User: How can a small helical binder cover a site where greasy aromatic and aliphatic side chains lie beside charged ones that prefer water? The target is a chalcone isomerase domain-containing protein from Alteromonadales.

Target: MRKLPSKSFKHSLFSLLFIVCVNSHHAIASNHLTDHLKMVGQGEMSWLFIDLYQASLYSPSGKYNEKQYPQALHIVYQKNIDKQHLISATEKEWQKLGLNPQQAPYWLDALGQLWPDIKKGDELLFMVEEDGSGYFYHNQKLLGAINSEQFSHAFLSIWLSQNTSEPQLRQQLIGK

Starting minibinder, 77 residues: SAEARLLRRELRRARVLRRFGRRLRRAPPGEREAIVREAVEEAGDEDPAFAERFMMDPEFLREMEEKLLEFLREAEQ

Computed backbone of the complex, before any changes:
């Protein structure tokens, strides 16, 4: 019996109507800081079925090459998240990856000074420049920089390491 | 292996969420939020900072209730 999934068919009909509304919202929230770059891929981070954020990876060629900068990771949040929860998540992911345990406390302190609390709909952009220095933007406003390629690689590795906690999101971000 | 640990985590989460989905479905409306909080706490036990954060958010709890019942229906097909 070749039956189309009823949920897929219903979602397609509603998606047509919601696509009009959603496209209007996406145009309002566009990010101009990546206009000189090409999207490599885009994915969603979900936790217990609930979408937490959408992420997009950018590079000059539109292809992912580890440690070939510039690169940008753009996150659009779907939930409010206090900065202490962002910092705790970053620490946990670095511990799982075994990355830079001597530097991590200093990097987490720097992030605590840079990062705001996140509101639903907010954007966080991490731009790694050609020299490996990383810059954070909140809703297109510069928060600050961490002038360390070692930091930039460790931070991007949360999503892009082959040992990431979220291998499906990694595949989406690198265009697979 | 790391892949095996991730799979076991996802299988355990699926079992926990199905159990809570069945409990939620038979509960009176006044008990549903507490059941959803328990589901988030148990299924999210590897991410306690996120679990705690979202148990404080009524909008998240309502969305989680809806998704949990949807997940149960799909698992029973």
């Amino acid at each position: 019996m070749r039956k189309l999934p009823s949920k897929s068919f219903k979602h397609s009909l509603f998606s047509l109507l919601f696509i009009v509304c959603v496209n209007s919202h996406h145009a309002i929230a566009s990010n101009h800081l990546t206009d000189h770059l090409k999207m490599v891929g885009q994915g969603e981070m979900s936790w217990l079925f609930i979408d937490l954020y959408q992420a997009s990876l950018y590079s000059p060629s539109g292809k992912y090459n580890e440690k070939q900068y510039p690169q940008a990771l753009h996150i659009v949040y779907q939930k409010n998240i206090d900065k202490q929860h962002l910092i705790s998540a970053t620490e946990k992911e670095w511990q799982k990856l075994g990355l830079n345990p001597q530097q991590a406390p200093y990097w987490l302190d720097a992030l605590g000074q840079l990062w705001p609390d996140i509101k639903k709909g907010d954007e966080l952009l991490f731009m790694v420049e050609e020299d490996g220095s990383g810059y954070f933007y909140h809703n297109q406003k510069l928060l600050g920089a961490i002038n360390s390629e070692q930091f930039s690689h460790a931070f991007l590795s949360i999503w892009l390491s082959q040992n990431t906690s979220e291998p499906q999101l990694r595949q989406q971000l690198i265009g697979k | 292996s790391a892949e095996a640990r991730l799979l076991r985590r996802e299988l355990r989460r699926a079992r926990v969420l199905r159990r809570f989905g069945r409990r939620l479905r038979r509960a009176p409306p006044g008990e549903r939020e507490a059941i959803v909080r328990e589901a988030v706490e148990e299924a999210g036990d590897e991410d306690p900072a996120f679990a705690e954060r979202f148990m404080m958010d009524p909008e998240f709890l309502r969305e989680m209730e809806e998704k949990l019942l949807e997940f149960l229906r799909e698992a029973e097909q």

Reply: It has to bury the nonpolar groups while leaving charges solvated or paired. The starting binder gathers four helices around the target's Trp47, Leu48, Phe49 and Ile50, with salt bridges to target lysines nearby. All structures and binding outcomes here are computed rather than measured.

User: Is isoleucine in place of the binder's Ala51 tolerated without loss of affinity?

Reply: No, predicted affinity falls sharply. Ala51, in helix 3, rests against the target's Trp47. The variant has no reliable pose to inspect, but a branched side chain probably cannot fit where a methyl group sits. The starting design remains the running best.

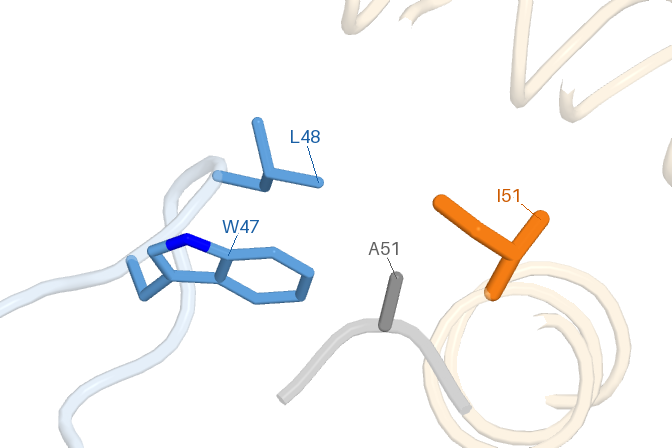
Isoleucine (orange) in place of Ala51 (gray), overlaid on the earlier pose, with target Trp47 and Leu48 in blue. Only one of the repeated predictions is pictured each time, with dashes for its possible hydrogen bonds; some don't hold up in repeat predictions, and the text doesn't count them.

User: Should leucine in place of Glu46, with lysine in place of Arg53, be considered a downgrade from the running best?

Reply: Yes, a predicted downgrade. Loop position 46 trades a backbone hydrogen bond to target Lys92 for packing against target Trp47. Lys53, in helix 3, still touches target His85 and adds a salt bridge to Asp82. However, the pose shifts, separating binder Ala43 from target Leu48 and binder Phe50 from target Trp47. Those losses may outweigh the gains.

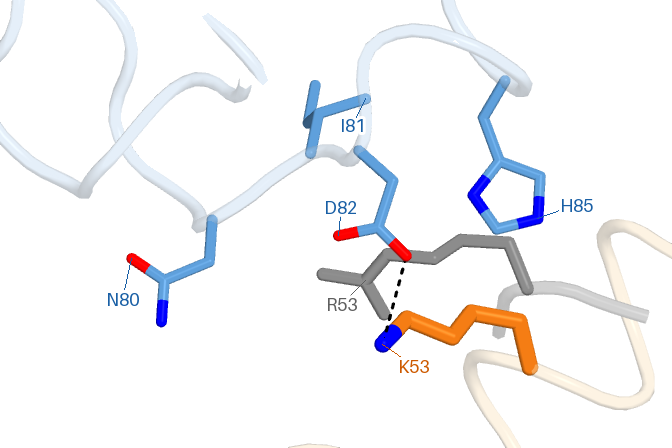
Lysine in place of Arg53, with target Ile81, Asp82 and His85.

User: Say we put leucine in place of Phe50 and methionine in place of Arg53. Gain, loss, or no real change in binding?

Reply: A predicted gain, making this the running best. In helix 3, Leu50 keeps target Trp47 but gives up Leu52 and His85, while Met53 reaches target Ile81 as well as His85. The pose shifts, and binder Arg13 now touches target Phe49 and hydrogen-bonds to the Leu48 backbone. Methionine plausibly suits the nonpolar Ile81, though neither replacement can be credited alone.

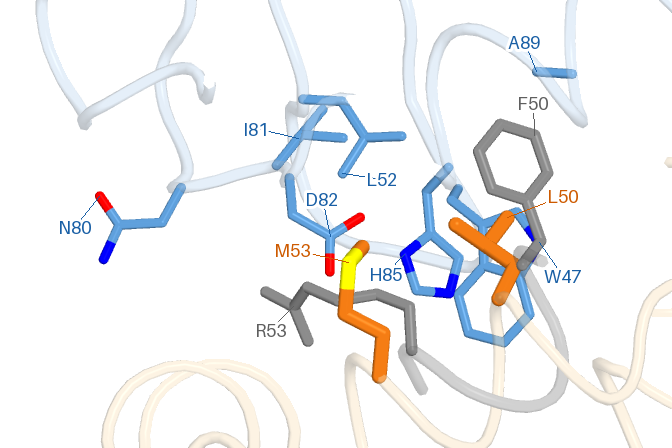
Leucine in place of Phe50 and methionine in place of Arg53, with target Trp47, Leu52, Ile81 and His85.

User: Would a variant with serine in place of Leu7 and lysine in place of Arg13 outcompete the running best?

Reply: Plausibly not; they look evenly matched in the predictions, so neither replacement is kept. Both lie in helix 1, where position 7 makes no lasting target contact. Lys13 still lies against target Leu48 and Phe49 but lacks arginine's hydrogen bond, suggesting that bond is dispensable.

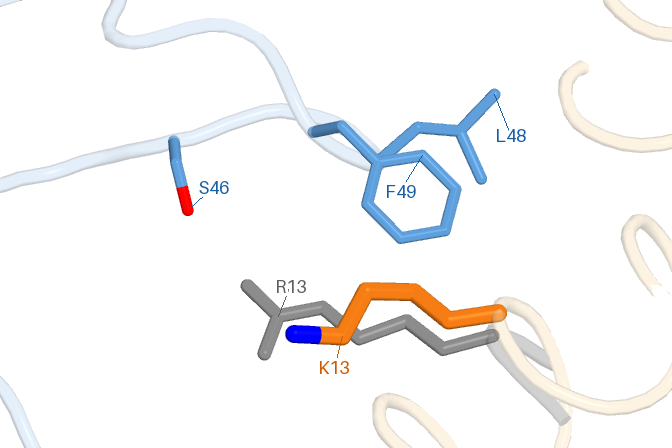
Lysine in place of Arg13, with target Ser46, Leu48 and Phe49.

User: Is the binder improved by aspartate in place of Glu10 and valine in place of Ala14?

Reply: It appears not; predicted binding hardly changes, and the running best stands. Neither helix 1 position engages the target steadily, before or after. Binder Met64 loses touch with target Phe49, and binder Lys67 with target Ile50, at little apparent cost.

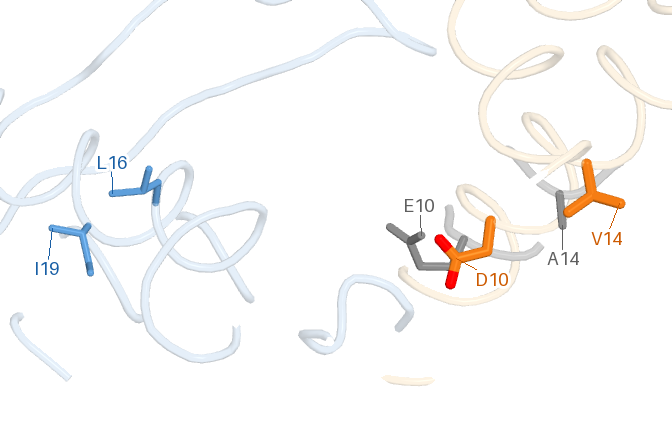
Aspartate in place of Glu10 and valine in place of Ala14, with target Leu16 and Ile19.

User: How do tyrosine in place of Glu10 and tryptophan in place of Met53 look for binding?

Reply: Poor; modelled binding deteriorates, and both are dropped. Tyr10 finds no steady partner. Trp53 retains target Ile81 and His85 and even hydrogen-bonds to the histidine, while binder Phe60 loses target Lys79. That loss also occurs in the neutral Lys13 variant, so the contacts do not explain this decline.

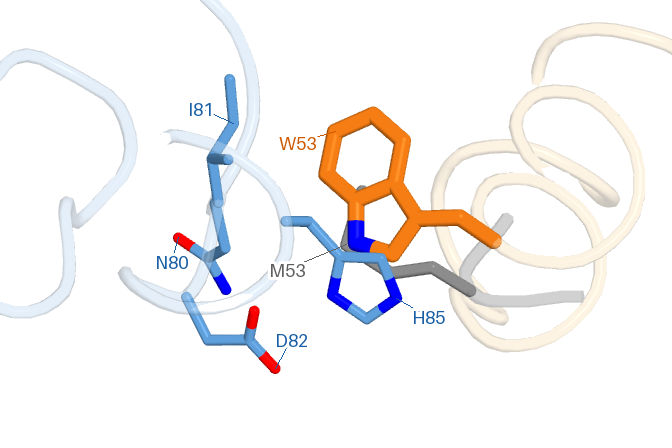
Tryptophan in place of Met53, with target Ile81, Asp82 and His85.

User: Are isoleucine in place of Ala14 and serine in place of Arg18 tolerated without loss of affinity?

Reply: No, a large loss is predicted, with no dependable pose, and the pair is discarded. Neither original residue holds the target, so the cause may be indirect. Isoleucine and serine favor helices less than the residues they replace, and might disturb helix 1 or its packing within the binder.

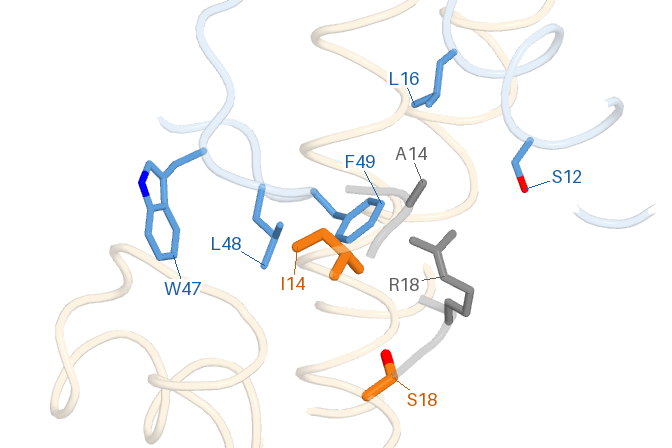
Isoleucine in place of Ala14 and serine in place of Arg18, overlaid on the earlier pose, with target Trp47, Leu48 and Phe49.

User: Would glutamine in place of Phe71 count as a downgrade?

Reply: No, a predicted upgrade, and it joins the running best. This helix 4 position touches target Phe49 with either side chain, while binder Leu17 and Met64 lose contact with that ring. The contacts offer no clear reason for the gain. Perhaps a partly exposed position suits a polar amide better than a second aromatic ring.

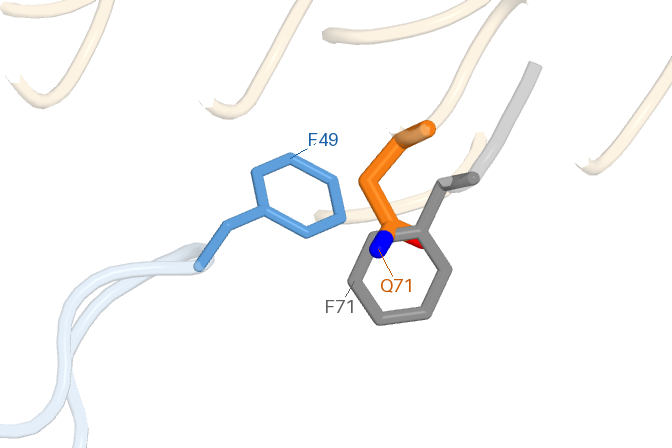
Glutamine in place of Phe71, with target Phe49.

User: Suppose we engineer leucine in place of Met64. Gain, loss, or no real change?

Reply: A gain in computed binding, so Leu64 is carried forward. It meets target Leu48 and Ile50 from helix 4, just as methionine does. Leucine is less flexible and may fill this hydrophobic space at a smaller entropic cost. The gain comes even though binder Arg12 and Arg13 let go of target Leu48, and binder Asp47 approaches the like charge of target Glu166.

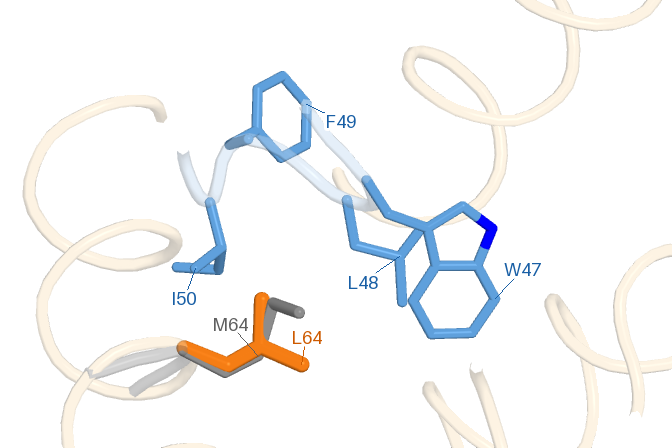
Leucine in place of Met64, with target Trp47, Leu48, Phe49 and Ile50.

User: Would the variant with arginine in place of Lys67 outcompete the running best?

Reply: Plausibly not; their predicted binding is about equal, and lysine stays. Arginine preserves this helix 4 contact with target Ile50, and adds packing against Phe49 and a hydrogen bond to its backbone. That bond may merely repay the cost of displacing water.

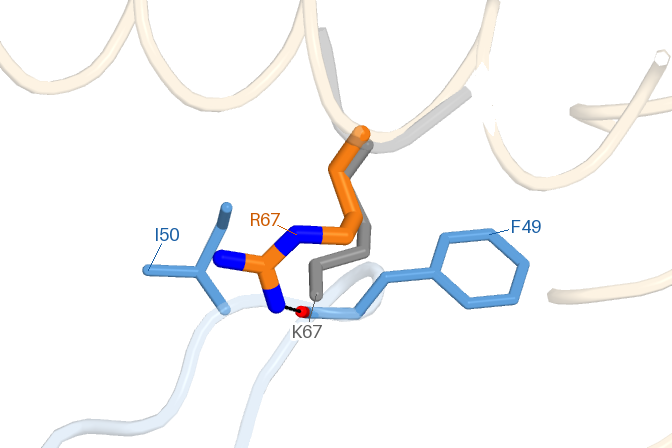
Arginine in place of Lys67, with target Phe49 and Ile50.

User: Does threonine in place of Ala49 improve the binder?

Reply: It appears not; expected affinity is much the same, so alanine remains. Ala49, in helix 3, sits against Ser88, Ala89 and Lys92 on a target helix. Threonine exchanges the Lys92 contact for His85 and hydrogen-bonds to Ser88. There seems to be room for a small polar group, without any net benefit.

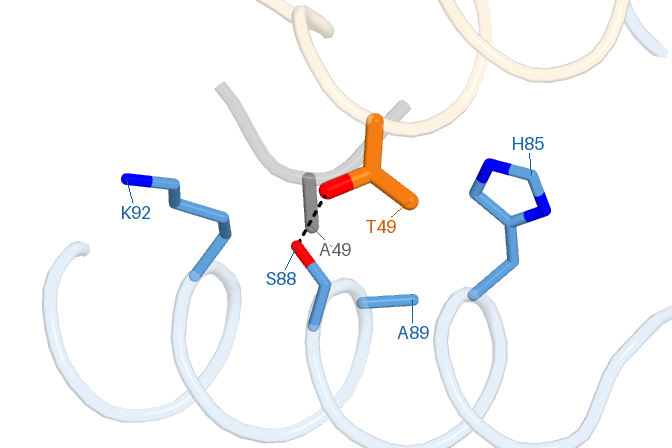
Threonine in place of Ala49, with target His85, Ser88, Ala89 and Lys92.

User: How does tyrosine in place of Pro48 look for binding?

Reply: Very poor; predicted binding deteriorates greatly, and no convincing pose emerges. Pro48 leans on target Lys92 at the beginning of helix 3. Its compact, rigid ring may set the local backbone in a way that bulky tyrosine cannot. Proline is retained.

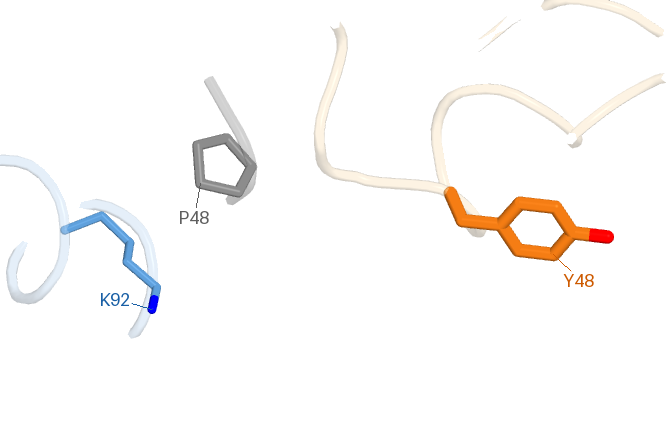
Tyrosine in place of Pro48, overlaid on the earlier pose, with target Lys92.

User: Are glutamines in place of both Leu6 and Arg13 tolerated without loss of affinity?

Reply: Yes, and predicted affinity even improves, giving a new running best. In helix 1, Leu6 only grazes target Pro167 and Gln168, whereas Gln6 hydrogen-bonds to both the backbone and side chain of Gln168. Gln13 keeps target Phe49. Binder Ala2 also gains target Pro167, and binder Val16 gains target Leu48. The amide pairing is an attractive explanation, but the two replacements' effects cannot be separated.

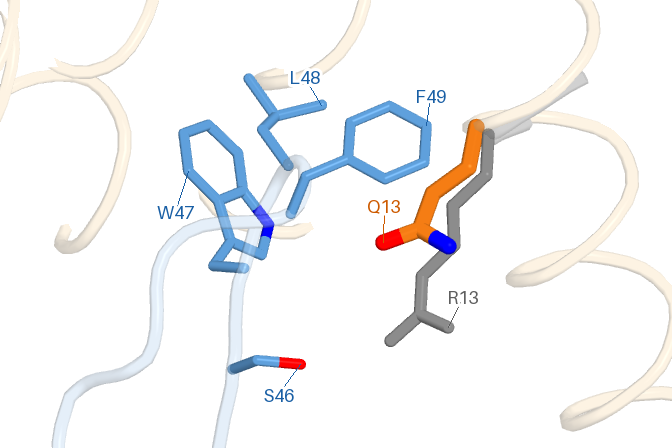
Glutamine in place of Arg13, with target Trp47, Leu48 and Phe49.

User: Is leucine in place of Gln13, together with methionine in place of Gln71, a downgrade?

Reply: Yes, a computed downgrade, so both glutamines stay. Both new side chains touch target Phe49, and Leu13 adds target Leu48. Yet binder Ala2, Arg9 and Val16 lose their packing against target Pro167, Glu166 and Leu48, respectively. Extra hydrophobicity around Phe49 may come at the price of a less well seated helix 1.

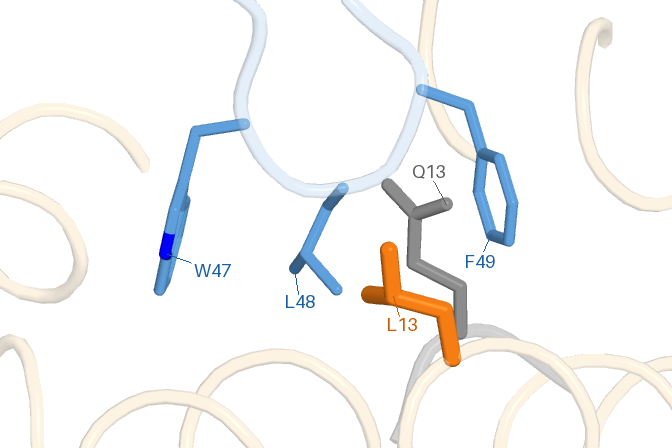
Leucine in place of Gln13, with target Trp47, Leu48 and Phe49.

User: Say we introduce phenylalanine in place of Ala49 and alanine in place of Leu68. Gain, loss, or no real change?

Reply: A large predicted loss, leaving no trustworthy pose and the running best unchanged. Phenylalanine may collide with the target helix at Ser88, Ala89 and Lys92, while shortening Leu68 in helix 4 probably removes its contact with target Phe49. Either or both could be responsible.

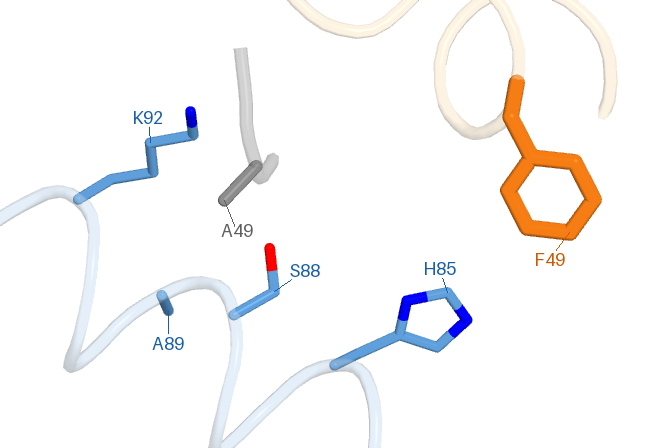
Phenylalanine in place of Ala49, overlaid on the earlier pose, with target Ser88, Ala89 and Lys92.

User: Would a variant with asparagine in place of Arg12 and aspartate in place of Leu64 outcompete the running best?

Reply: No, it is predicted to lose by a wide margin. Arg12, in helix 1, only brushes target Trp47, and asparagine has no steady contact. The binder adopts a different pose, with Asp64 leaving target Leu48 for Phe49, Ile50 and a salt bridge to Lys79. The cost of burying a charge likely drives this rearrangement, although Asn12 may contribute.

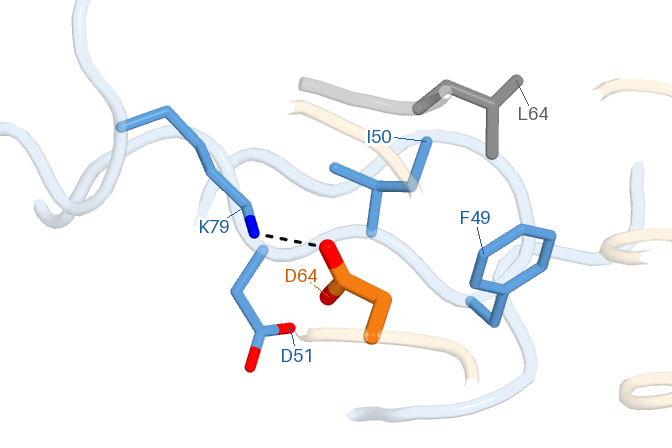
Aspartate in place of Leu64, with the old binder overlaid on the new pose beside target Phe49, Ile50 and Lys79.

User: Which design is best overall?

Reply: The one carrying Gln6, Gln13, Leu50, Met53, Leu64 and Gln71. It is predicted to bind far better than the starting design, with a confidently modelled interface.

Its sequence: SAEARQLRRELRQARVLRRFGRRLRRAPPGEREAIVREAVEEAGDEDPALAEMFMMDPEFLRELEEKLLEQLREAEQ

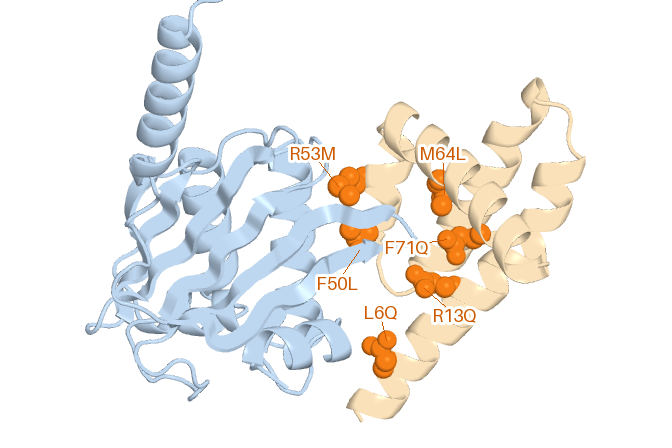
The whole final complex, with the target pale blue, the binder pale orange and side chains that differ from the start as orange spheres.

User: What does this target want from a binder?

Reply: The predictions favor a closely fitted nonpolar cover for target Trp47 through Ile50, supplied by binder Val40, Ala43, Leu50, Phe54, Phe60, Leu64 and Leu68. Binder Met53 extends it to target Leu52, Ile81 and His85.

Around that core they favor polar groups: binder Gln13 and Gln71 beside target Phe49, Gln6 paired with target Gln168, and salt bridges from binder Arg9, Asp47 and Glu63 to target Glu166, Lys96 and Lys79, respectively. Among the retained replacements, only Leu64 and Gln71 show a predicted benefit on their own.

They disfavor bulky replacements for binder Pro48 and Ala51. Paired replacements also warn, less directly, against large aromatics at binder positions 49 and 53, a negative charge at 64, and weaker helix formers at 14 and 18 together. An added hydrogen bond or salt bridge is no guarantee of better predicted binding, so preserve the hydrophobic fit first.